Researcher: The target is a DUF4259 domain-containing protein from Bacillota.

Target sequence: MGTWNAGIFDDDIALDIKAEFDDALAEGMTVKEATKQILESFEDVLEDDEESPIVYLALAALQLEKGEIQKNIKKKALQIIESEQGMERWEEAGAELLVQRKVILNELKRNLVQR

Starting minibinder: PISIPRIRRIARLIARKILLIIVKRYLRRLGLIGTKEGKRIRREYYRIYMRRLYYRAERYLLYKYYN

All the structures and binding effects we discuss are predicted by computation, not measured.

What does R51E do in the binder's second helix?

Modeller: Its predicted effect is negative. Binder Arg51 forms a salt bridge with target Asp12, and glutamate probably turns that attraction into repulsion, though the candidate cannot be placed reliably.

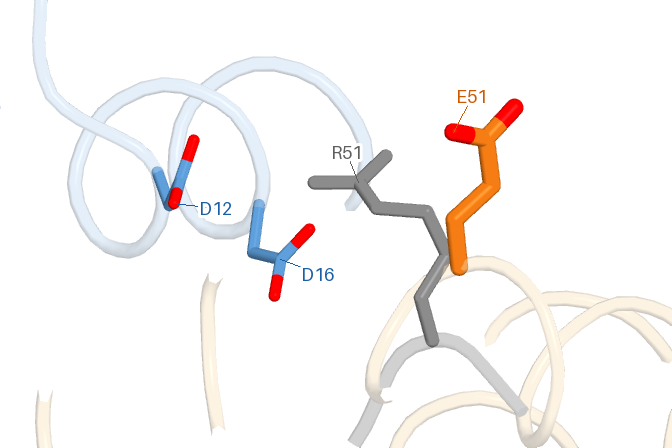
R51E beside target Asp12 and Asp16, with the old side chain gray, the new one orange and target residues blue. Only one of the repeated predictions is pictured each time, with dashes for its possible hydrogen bonds; only those that persist from model to model count as bonds in the text.

Researcher: And R12D, in the first helix?

Modeller: The predicted effect is strongly negative. Binder Arg12 lies against target Ala19 and Glu20 and pairs with Asp23. No dependable pose emerges with aspartate, which would bring a short, negative side chain to an acidic patch.

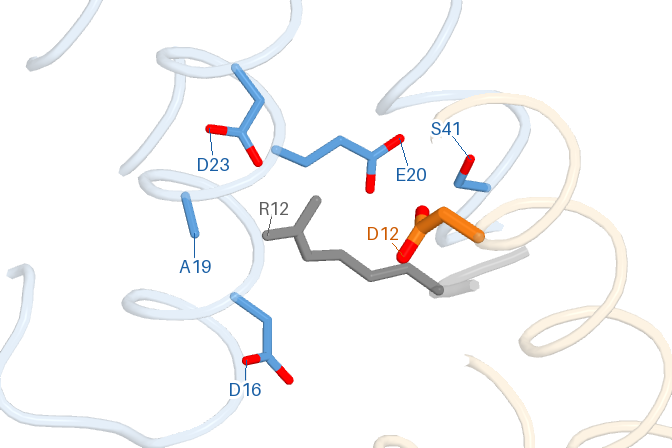
R12D with target Ala19, Glu20 and Asp23.

Researcher: What about R9A?

Modeller: It has a negative predicted effect. Binder Arg9 makes a salt bridge to target Glu27 and a hydrogen bond to Gln37. Alanine can supply neither, which may be why its pose is uncertain.

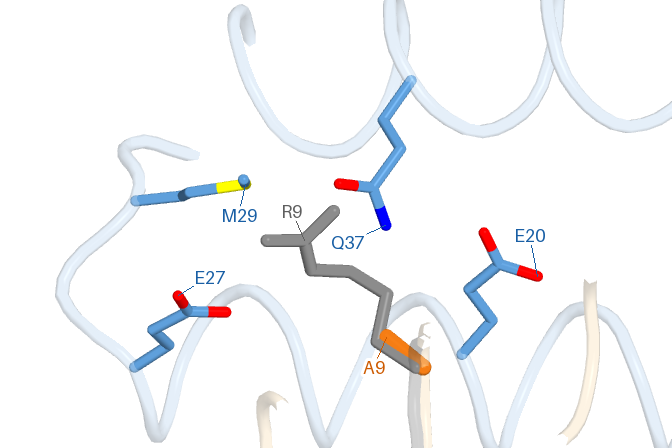
R9A near target Glu27 and Gln37.

Researcher: Suppose P5L, R43E and R47V come together.

Modeller: The prediction is strongly negative, with no trustworthy pose. In the baseline, binder Pro5 touches target Asp23 and Ala26, binder Arg43 pairs with target Asp48 and Glu50, and binder Arg47 touches target Gly2. The charge reversal at 43 is a plausible cause, but the substitutions cannot be separated.

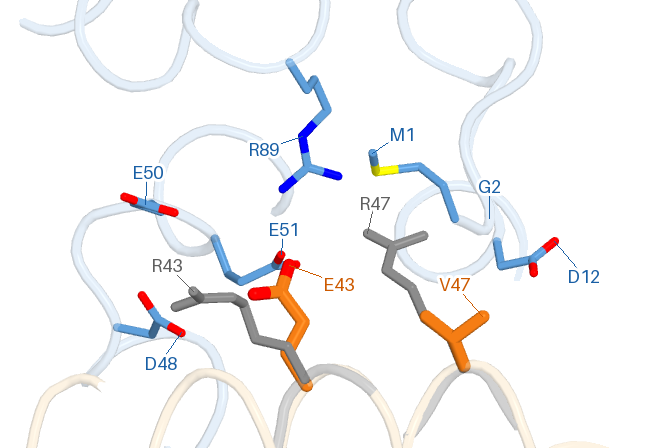
R43E and R47V laid onto the earlier pose, near target Gly2, Asp48 and Glu50.

Researcher: How do R43K, R47E and N67R fare?

Modeller: Their predicted effect is strongly negative too. Lysine keeps the charge at 43, glutamate might relieve repulsion between binder Arg47 and target Arg89, and the binder's terminal Asn67 has no stable contact to lose. Yet the placement becomes unreliable, which the old contacts do not explain.

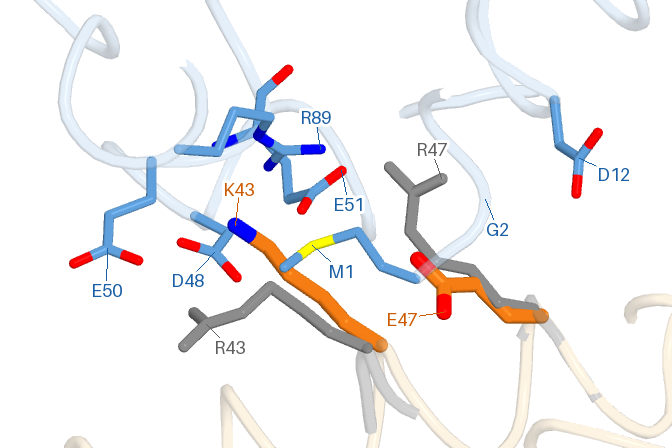
R43K and R47E overlaid on the earlier pose, with target Asp48, Glu50 and Arg89.

Researcher: What happens with R8S in the first helix?

Modeller: A negative effect is predicted. Binder Arg8 rests against target Asp23 in a salt bridge. Short, neutral serine presumably cannot replace it, although its own contacts are unresolved.

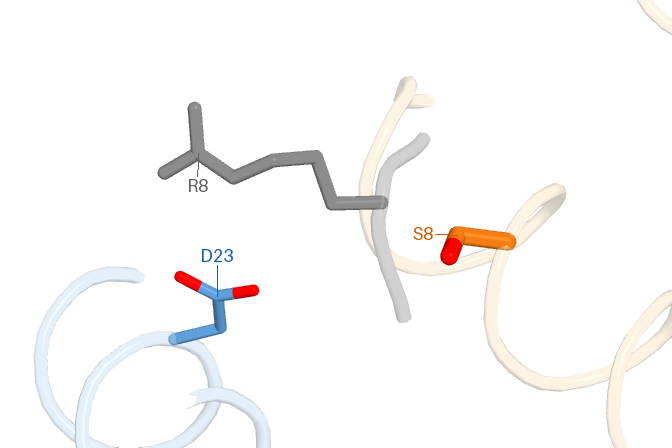
R8S beside target Asp23.

Researcher: And R16Y, further along that helix?

Modeller: This prediction is also negative. Binder Arg16 pairs with target Glu20, hydrogen-bonds to the Ser41 backbone and touches Ser41 and Phe42. Tyrosine offers bulk without charge, probably a poor trade, and yields no clear pose. The starting design remains the baseline.

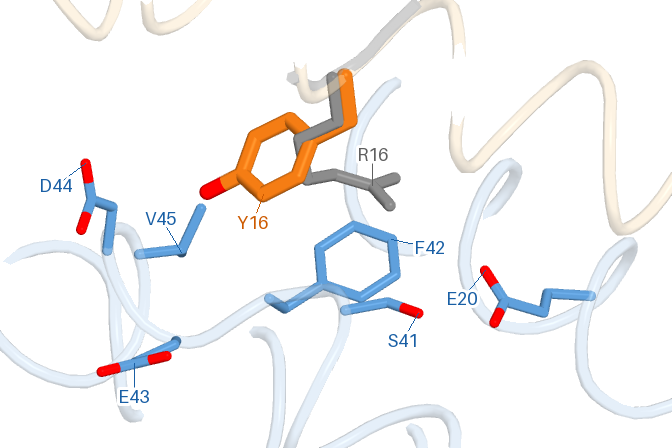
R16Y with target Glu20, Ser41 and Phe42.

Researcher: What does K39R do in the second helix?

Modeller: The predicted effect is strongly positive, and this becomes the baseline. Binder Lys39 only grazes target Asp48, whereas arginine lies against Asp48, Glu50 and Glu51 and forms salt bridges with Asp48 and Glu88. Its broad guanidinium group seems suited to engaging several acids at once. Elsewhere, binder Lys24 gains bridges to target Asp44 and Glu47, while binder Pro5 and Arg6 lose some contacts.

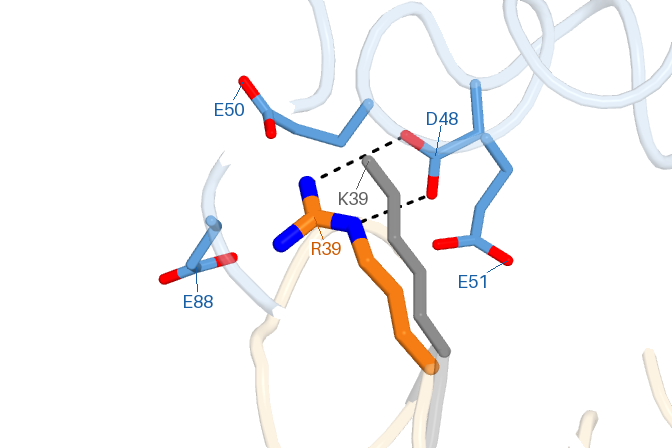
K39R with the old binder laid onto the new pose, among target Asp48, Glu50, Glu51 and Glu88.

Researcher: How about adding L20R, R52Y and E58I?

Modeller: Together they have a strongly negative predicted effect. Binder Leu20, in the first helix, covers target Asp44 and Val45. Arginine gains a hydrogen bond to the target's Glu40 backbone but leaves Val45, and binder Lys24 loses its bridge to target Asp44. Lost nonpolar packing may matter, though positions 52 and 58 could contribute without steadily touching the target.

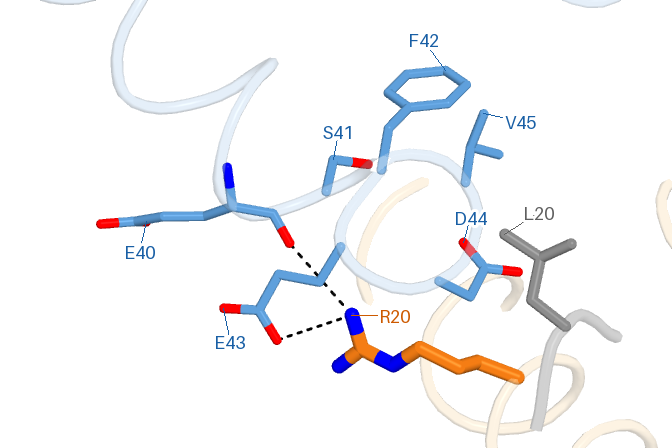
L20R near target Glu40, Asp44 and Val45.

Researcher: And L13F, K36G and R40F?

Modeller: The predicted effect is negative. Binder position 13 trades target Gln37 for Ser41. In the second helix, binder Lys36 bridges to target Glu88 and Glu92, and binder Arg40 to Glu92; their replacements lose these links. Glycine may also loosen the helix, but no single cause is isolated.

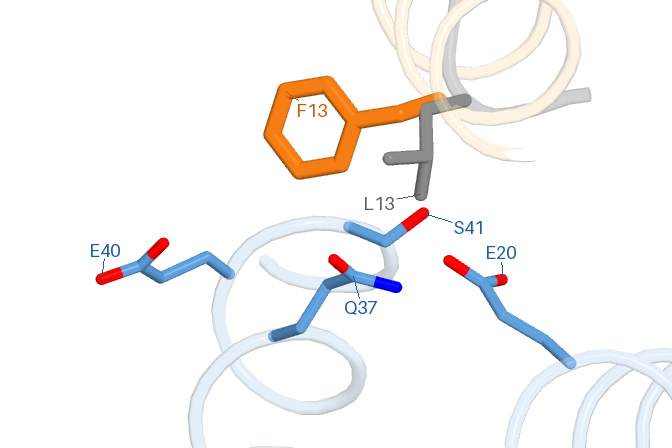
L13F with target Gln37 and Ser41.

Researcher: What about L20F alone?

Modeller: Here the predicted effect is positive, so it joins the baseline. Like leucine, binder Phe20 contacts target Asp44 and Val45, and its larger ring plausibly covers them better. Binder Lys17 also gains a salt bridge to target Asp44, although some packing elsewhere is lost.

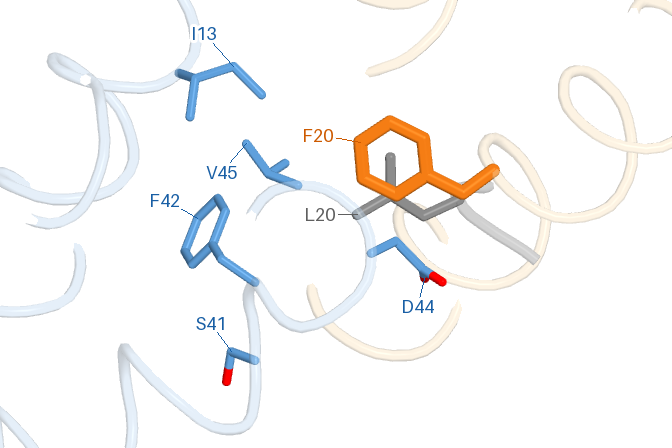
L20F beside target Asp44 and Val45.

Researcher: What comes of F20W, K24R and R43H?

Modeller: A strongly negative effect is predicted. Binder Trp20 keeps the same partners, but Arg24 holds only target Asp44, losing Glu47. Binder Arg43, which in this baseline pairs with target Glu51, gives way to a histidine that hydrogen-bonds to target Glu51 and Arg89. Either lost salt bridge might matter, as might tryptophan's bulk.

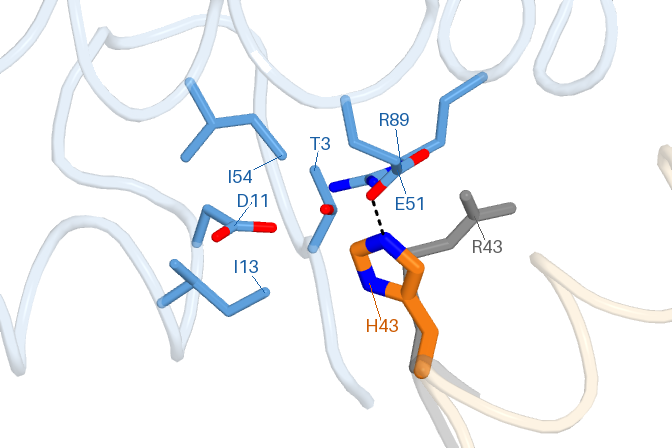
R43H near target Glu51 and Arg89.

Researcher: And R43Y by itself?

Modeller: Its predicted effect is strongly negative. Tyrosine touches target Gly2, Asp11, Ile13 and Arg89, with hydrogen bonds to Asp11 and Arg89. These apparently cannot replace the salt bridge to target Glu51, even with the like-charge pairing against Arg89 removed. Binder Lys17 also loses its bridge.

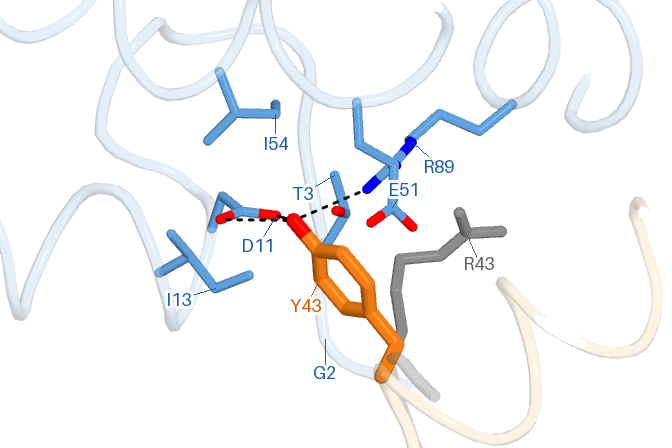
R43Y among target Asp11, Ile13, Glu51 and Arg89.

Researcher: What does I10L do in the first helix?

Modeller: The prediction is essentially neutral, and the baseline keeps Ile10. Neither side chain contacts the target consistently, and the two are alike in size and hydrophobicity.

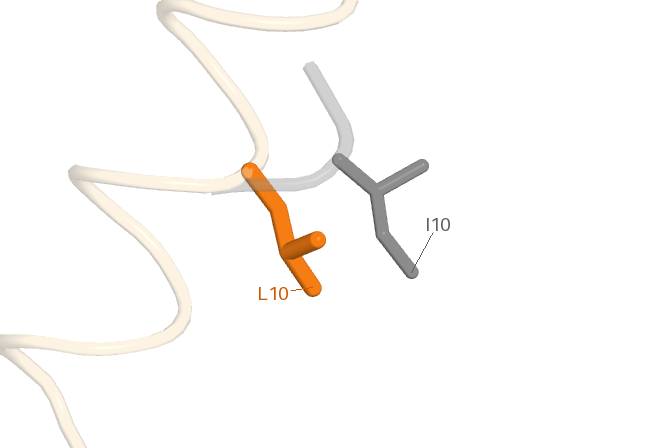
I10L, with no target residue close enough to draw.

Researcher: How about R9Q, R12G and R39A?

Modeller: That candidate's predicted effect is strongly negative, and its pose is unresolved. The three arginines supply salt bridges to the target: Arg9 to Glu27, Arg12 to Glu20 and Asp23, and Arg39 to Asp48 and Glu88. Removing them together probably costs both helices their anchoring.

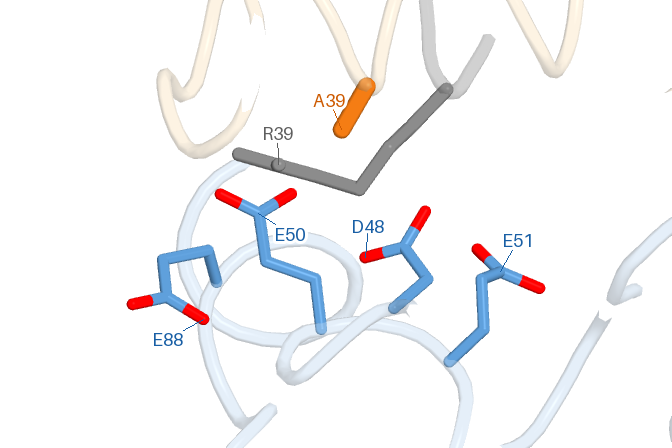
R39A with target Asp48, Glu50, Glu51 and Glu88.

Researcher: What about R43W?

Modeller: It comes out strongly negative in the prediction. Tryptophan gives up the bridge to target Glu51 and settles against Asp44, Val45, Asp48 and Glu51, hydrogen-bonding to Asp48. The pose shifts, separating binder Phe20 from target Val45 and binder Lys24 from target Glu47. As with tyrosine, a ring seems a poor substitute for arginine here.

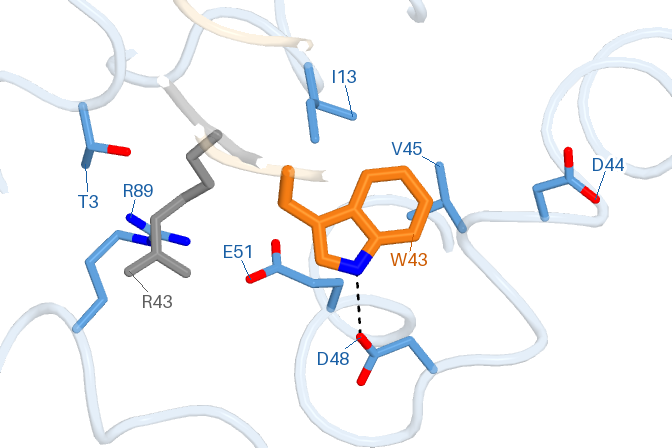
R43W near target Asp44, Val45, Asp48 and Glu51.

Researcher: And P5I, R9K and R12K?

Modeller: Little change is predicted, so the baseline stands. Binder Ile5 touches target Glu27 as proline does. Binder Lys9 keeps the bridge to Glu27 and adds a hydrogen bond to target Gln37, while binder Lys12 keeps the bridge to target Asp23 but not Glu20. Retaining positive charge appears sufficient in this combination.

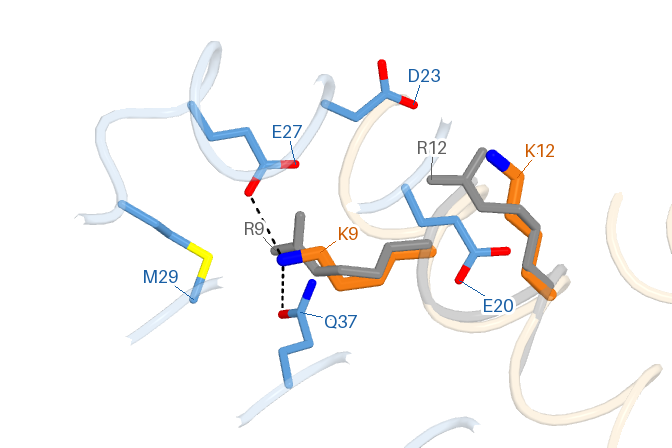
R9K and R12K with target Glu20, Asp23, Glu27 and Gln37.

Researcher: What do R52K, A57L and E58Y do in the second helix?

Modeller: Their predicted effect is positive, and all three enter the baseline. None of these positions has a lasting target contact before or after. Binder Pro5 regains packing with target Asp23 and Ala26, and binder Arg6 with target Glu27, while binder Lys17 loses its bridge. The benefit may be indirect; the contacts do not reveal its source.

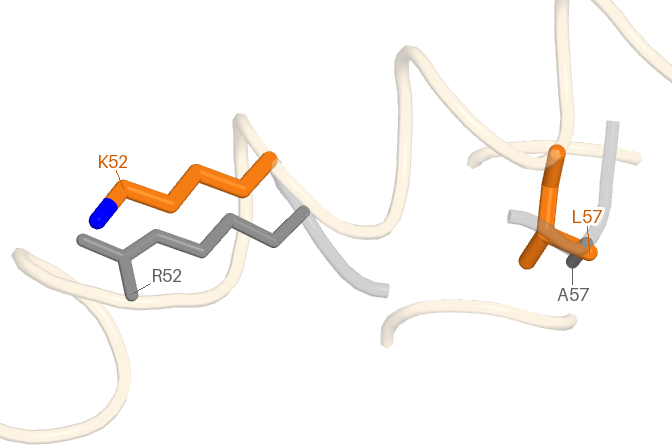
R52K and A57L, with no target residue near enough to show.

Researcher: Which design is best overall?

Modeller: The one carrying L20F, K39R, R52K, A57L and E58Y. It is predicted to be far better than the start, with a confidently modelled interface.

Its sequence: PISIPRIRRIARLIARKILFIIVKRYLRRLGLIGTKEGRRIRREYYRIYMRKLYYRLYRYLLYKYYN

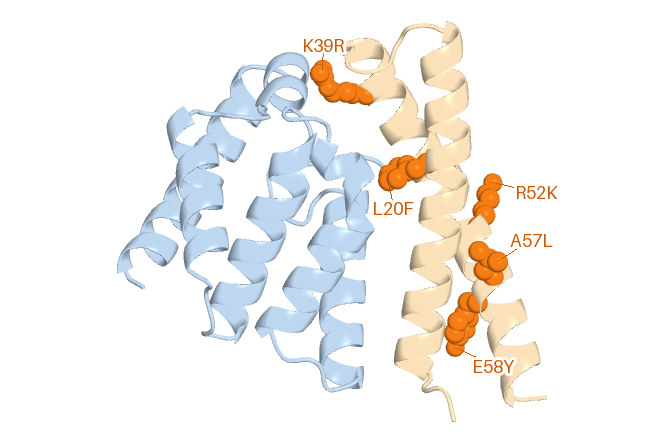
The whole final complex, target pale blue and binder pale orange, with side chains that differ from the start as orange spheres.

Researcher: What does this target want from a binder?

Modeller: The predictions favor two helices presenting positive charge to an acidic surface. On the binder's first helix, Arg8 and Arg12 meet target Asp23, Arg9 meets Glu27, Arg16 meets Glu20, and Lys24 meets Asp44 and Glu47. Lysine appears acceptable at 9 and 12, while position 20 favors phenylalanine against target Asp44 and Val45.

On the second helix, they favor arginine over lysine at 39, reaching target Asp48 and Glu88, and arginine at 43 beside target Glu51. Binder Lys36 pairs with target Glu92, and binder Tyr46 hydrogen-bonds to target Asp16, though neither contribution is isolated.

They disfavor acids at binder positions 12 and 51, loss of charge at 8, 9 or 16, and aromatic rings at 43, even when those rings make new contacts.